# A minibinder against the competence protein ComK

The target is ComK, a competence protein from Bacillaceae.

Target sequence: MEGLLTVKILEHYQINERTMAIIPANQLNYQSIVIEAEVKLYIKKTPFEIIKRGCLENFSSYEGRRDAVTHLTGYKRKVPIPISVHRNIFVFPTHAVKDLDCCWIFYHHVESIVEQKPNIKQSVILFKDGSEFIVNVSKSELLKQLERTTFLLSLVR

Starting binder: DLEYAFQRFRQTGNADAFYEALDDLGVSDEDFAEFLIENGYDPQELAPYFAVDLADTLLKAQQ

The starting design is a helical, 63-residue minibinder. On its helix 2, Asp16, Asp23 and Asp24 form salt bridges with target Lys76, Arg77 and Lys98, respectively, while Tyr19 and Leu22 lie against Arg77. On helix 3, Asp29 pairs with target Arg77 and Lys144, and Glu30 sits beside target Glu141. Helix 5 reaches target Gly74, Tyr75, Lys144 and Arg148.

All structures and binding effects here are computed estimates that only experiments could confirm. Each step modifies the parent, meaning the best design so far, and is compared with it.

## Helix 2 and the turn into helix 3

Step 1 evaluates S28Q, E30Y and V52Q. This binder is predicted to bind more strongly than the starting design. Binder Ser28 only grazes the target, whereas the longer Gln28 hydrogen-bonds to target Lys78 and the backbone of Thr94, and rests against Lys78 and Glu141. Tyr30 gives up hydrogen bonds to target Ser138 and Ser140 but lies against Ser140 and Glu141 without a competing negative charge. Gln52 loses the valine's contact with target Gly74. The replacements cannot be credited separately here, and all three carry forward.

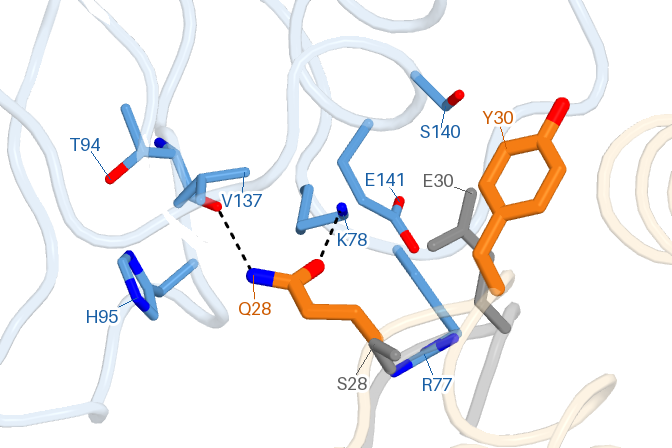
E30Y and S28Q near target Lys78, Thr94, Ser140 and Glu141, with old side chains in gray, new ones in orange and target residues in blue. Each close-up shows one of several predicted models, with close polar atoms joined by dashes; the text goes by what most predictions agree on, which may be fewer bonds.

In step 2, engineering E20I into the parent leaves predicted binding about the same. Binder Glu20 merely brushes target Lys98 and Ile20 makes no lasting contact, so this position seems to contribute little. The parent stays.

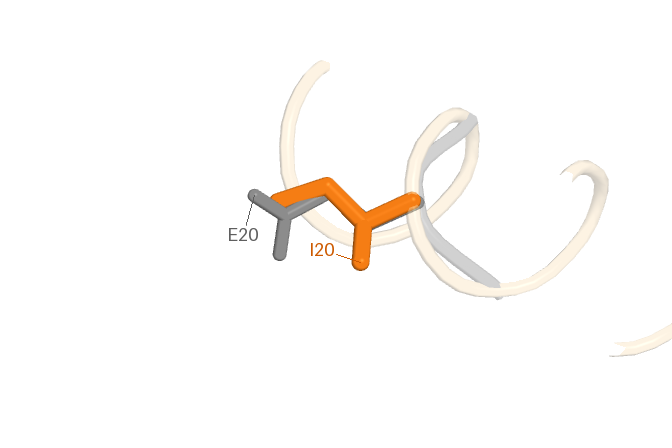
E20I, with no target residue near enough to be drawn.

Predicted binding after Q28S, in step 3, is greatly reduced. The variant cannot be placed reliably on the target. Serine is probably too short to span target Lys78 and Thr94, and this lone reversal shows that the parent depends on binder Gln28.

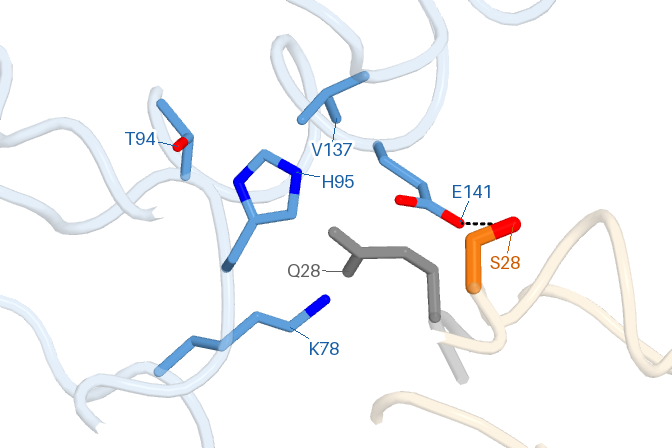
Q28S beside target Lys78, Thr94 and Glu141.

## The acidic face and helix 5

In step 4, binding after L54F and T57Y is predicted to be far worse than the parent's. In the parent, Leu54 skims target Lys144 and Thr57 hydrogen-bonds to it. The variant has no dependable binding arrangement. Two aromatic rings may crowd this lysine, but neither can be singled out.

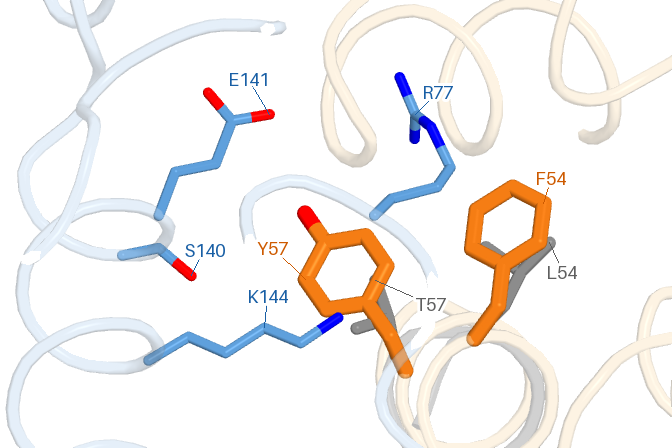
T57Y and L54F near target Ser140, Glu141 and Lys144.

Following D29E and E34W in step 5, the target is expected to be bound far more weakly. The parent's Asp29 bridges target Arg77 and Lys144, and its Glu34 pairs with target Lys121. Glutamate keeps the charge at 29 but extends its reach, while tryptophan removes the charge at 34. Either could explain why no clear complex emerges.

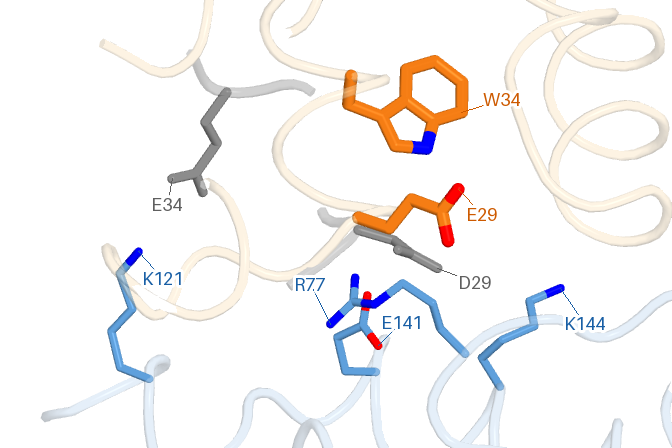
D29E and E34W with target Arg77, Lys121 and Lys144.

Step 6 evaluates D24Y, V27N and D53E. This binder is predicted to bind much more weakly than the parent, and its placement is uncertain. Tyrosine cannot reproduce the salt bridge from binder Asp24 to target Lys98. Asn27 might disturb the loop whose backbone hydrogen-bonds to target Arg77, and Glu53 might overshoot the aspartate's fit against target Tyr75 and Arg148.

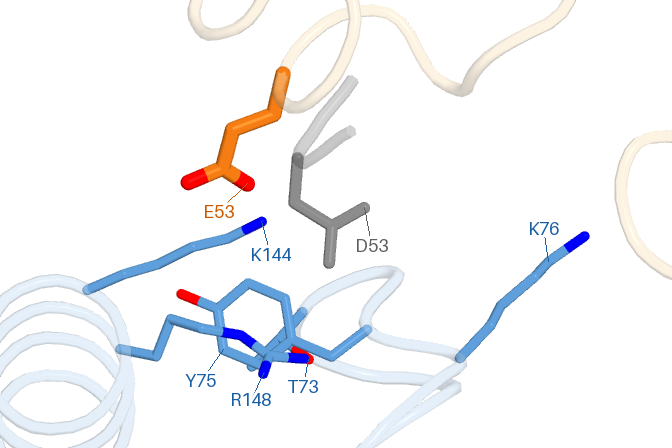
D53E, overlaid on the parent's pose, near target Tyr75, Lys144 and Arg148.

Introduced together in step 7, Q28N, D31H and L54D sharply loosen predicted binding. No trustworthy pose remains. Asparagine shortens the reach of binder Gln28, histidine removes the negative charge that Asp31 offers target Lys121, and Asp54 puts an acid near target Lys144. The first two look unfavorable, though their effects are not separated.

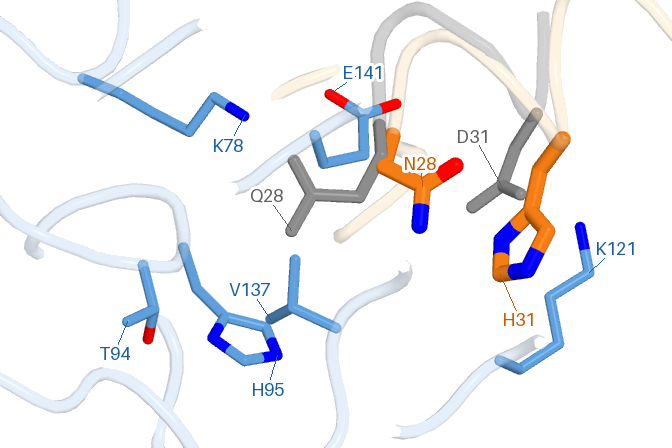
Q28N and D31H, overlaid on the parent's pose, near target Lys78, Thr94 and Lys121.

Modelled binding after L22A, D24Y and E34K, in step 8, is greatly reduced. The binder finds no convincing position. Alanine trims the side chain lying against target Arg77, tyrosine removes the acid paired with target Lys98, and lysine sets a positive charge opposite target Lys121. Each plausibly costs something.

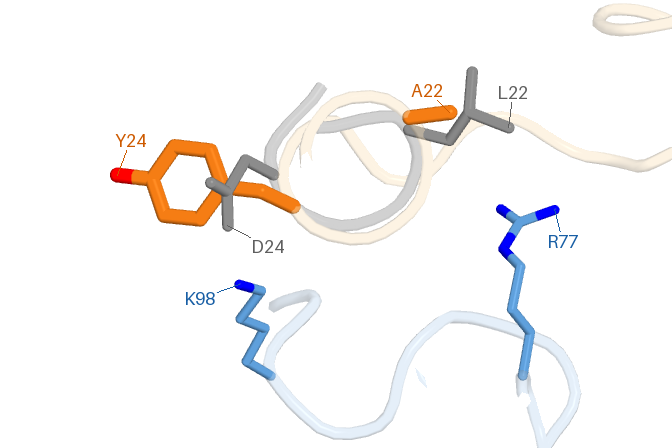
D24Y and L22A, overlaid on the parent's pose, with target Arg77 and Lys98.

In step 9, binding after L54D is predicted to be far better than the parent's. Where leucine makes only glancing contact, binder Asp54 forms a salt bridge with target Lys144. Binder Asp29 also gains a salt bridge with target Lys78, although Gln28 no longer leans on that lysine and Asp53 loses a backbone hydrogen bond to Lys144. An acid appears to suit this basic patch, which suggests that the loss in step 7 comes from Q28N, D31H or both. L54D carries forward.

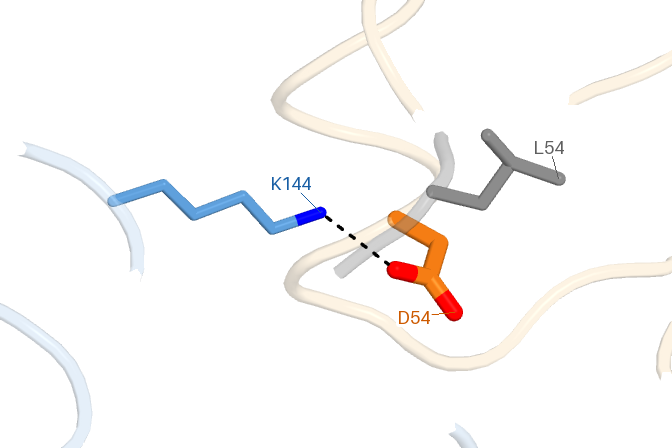
L54D beside target Lys144.

Following E34P in step 10, the target is expected to be bound much more weakly than by the parent. The complex is no longer well defined. Proline removes the binder's Glu34 salt bridge to target Lys121 and may also distort helix 3, so charge and backbone effects cannot be told apart.

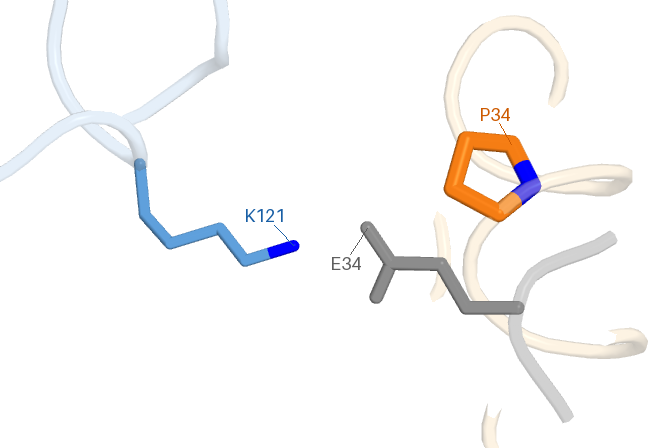
E34P, overlaid on the parent's pose, near target Lys121.

Step 11 evaluates Y19W, D23W and D31W. This binder is predicted to bind far more weakly, with no credible docking arrangement. The parent's Tyr19 lies along target Lys76 and Arg77, while Asp23 and Asp31 pair with target Arg77 and Lys121. Tryptophans add bulk and remove both acids, probably a poor exchange on such a charged surface.

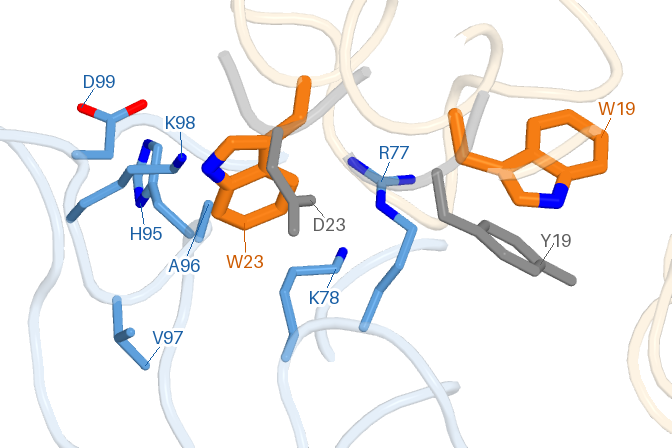
D23W and Y19W, overlaid on the parent's pose, near target Arg77, Ala96 and Lys98.

## Around target Glu141 and the flanking loops

Engineered into the parent in step 12, Y30D and T57Y tighten predicted binding. Binder Asp30 hydrogen-bonds to target Ser138 and keeps the backbone bond to Glu141, despite bringing a like charge close. Tyr57 trades the threonine's hydrogen bond to target Lys144 for broad contact with Ser140, Glu141 and Lys144. In effect, the aromatic cover over Ser140 and Glu141 now comes from helix 5. That may explain why T57Y fares differently in step 4, where Tyr30 is still present and Phe54 is added. Both replacements carry forward.

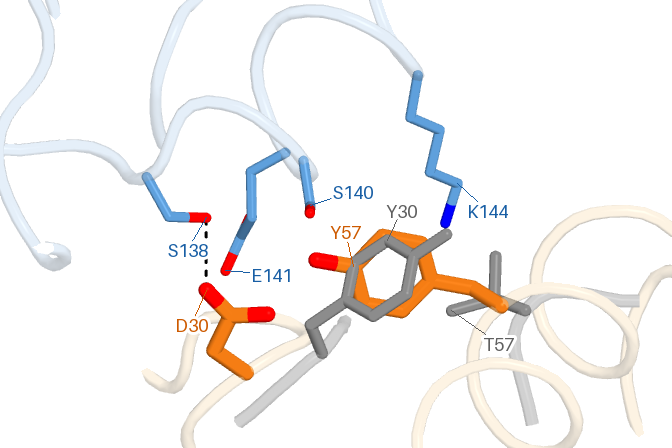
Y30D and T57Y with target Ser138, Ser140, Glu141 and Lys144.

Predicted binding after D30E and A51Q, in step 13, is greatly reduced. Binder Glu30 keeps the aspartate's contacts and adds a salt bridge with target Lys121, and Gln51 settles against target Gly74. Binder Tyr57 gains a hydrogen bond to target Ser140 but leaves Glu141. These contacts do not readily explain so large a loss.

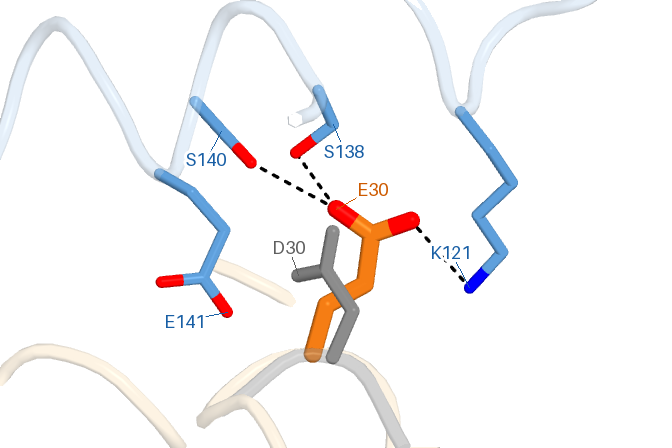
D30E among target Lys121, Ser138, Ser140 and Glu141.

In step 14, binding after Y19F and F50Y is predicted to be far worse than the parent's. Binder Phe19 still lies against target Lys76 and Arg77, and neither residue at 50 holds a stable target contact. Elsewhere, binder Asp54 loses a salt bridge it makes to target Arg148 in the parent, Asp23 fits less closely against target Arg77, and Tyr57 leaves target Glu141. The effect may be indirect, and its source is unclear.

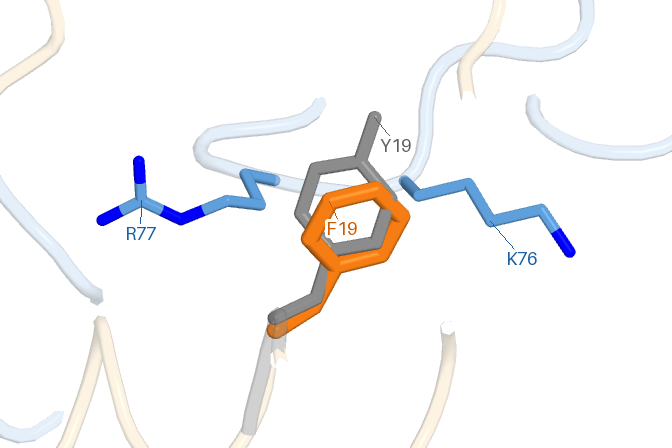
Y19F against target Lys76 and Arg77.

Following D24E and Q28L in step 15, the target is expected to be bound far more weakly. No reliable complex results. Leucine cannot supply the side-chain hydrogen bonds that binder Gln28 makes to target Lys78 and Thr94, making it the likelier cause, though the longer acid facing target Lys98 could contribute.

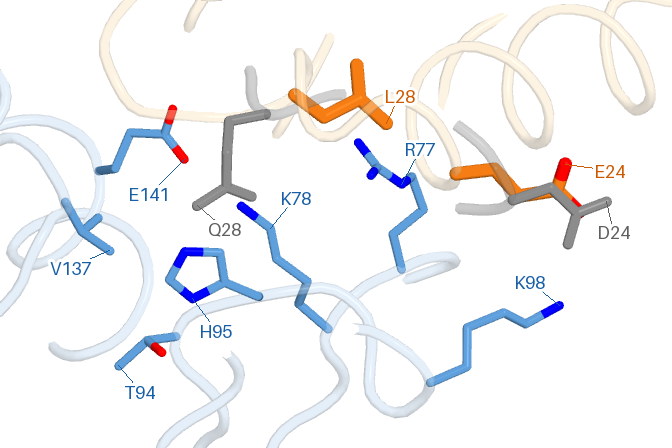
Q28L and D24E, overlaid on the parent's pose, near target Lys78, Thr94 and Lys98.

Step 16 evaluates D30E and Y57L. This binder is predicted to bind much more weakly than the parent. Binder Glu30 retains the aspartate's contacts, but Leu57 hardly reaches target Ser140, Glu141 and Lys144, and binder Asp29 loses its salt bridge with target Lys78. Losing the ring is a plausible cause, although D30E also features in step 13 and may share responsibility.

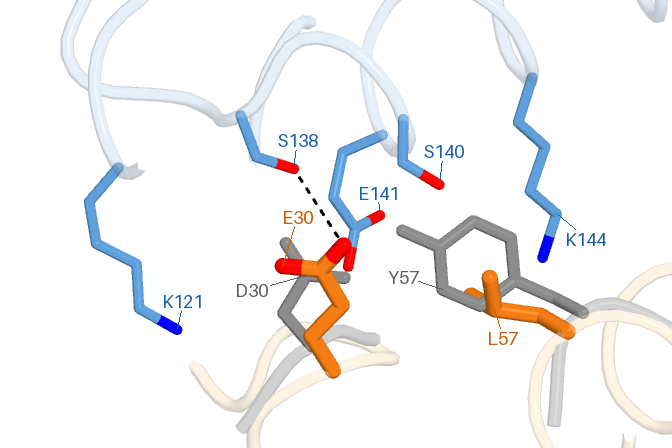
D30E and Y57L near target Ser138, Ser140, Glu141 and Lys144.

## The whole interface

The best design is that of step 12. It differs from the start by S28Q, E30D, V52Q, L54D and T57Y, and is predicted to bind far better, with a confidently modelled interface.

Final binder: DLEYAFQRFRQTGNADAFYEALDDLGVQDDDFAEFLIENGYDPQELAPYFAQDDADYLLKAQQ

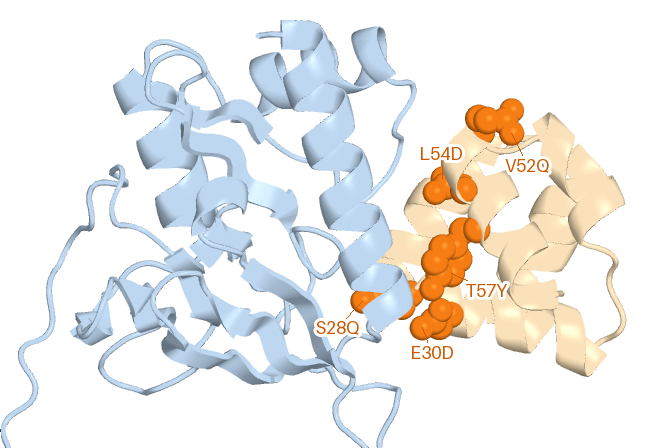
The final complex, with the target in pale blue, the binder in pale orange and side chains that differ from the start as orange spheres.

The predictions favor an acidic binder face matched to ComK's lysines and arginines. Binder Asp16, Asp23 and Asp24 meet target Lys76, Arg77 and Lys98. Asp29 sits among target Arg77, Lys78 and Lys144, Asp31 and Glu34 share target Lys121, and Asp53 and Asp54 engage target Arg148, with Asp54 also holding Lys144. Binder Tyr19 and Leu22 supply close packing against target Arg77.

The clearest single-position preferences are an acid at binder position 54 and a glutamine at 28, long and polar enough to reach target Lys78 and Thr94. A short acid at 30 and a tyrosine at 57 are favored as a pair, while position 20 appears tolerant. The predictions argue against proline at 34 and against shortening Gln28. Less certainly, since those replacements come in groups, they also discourage lengthening the interface aspartates or exchanging acids for bulky or positive side chains.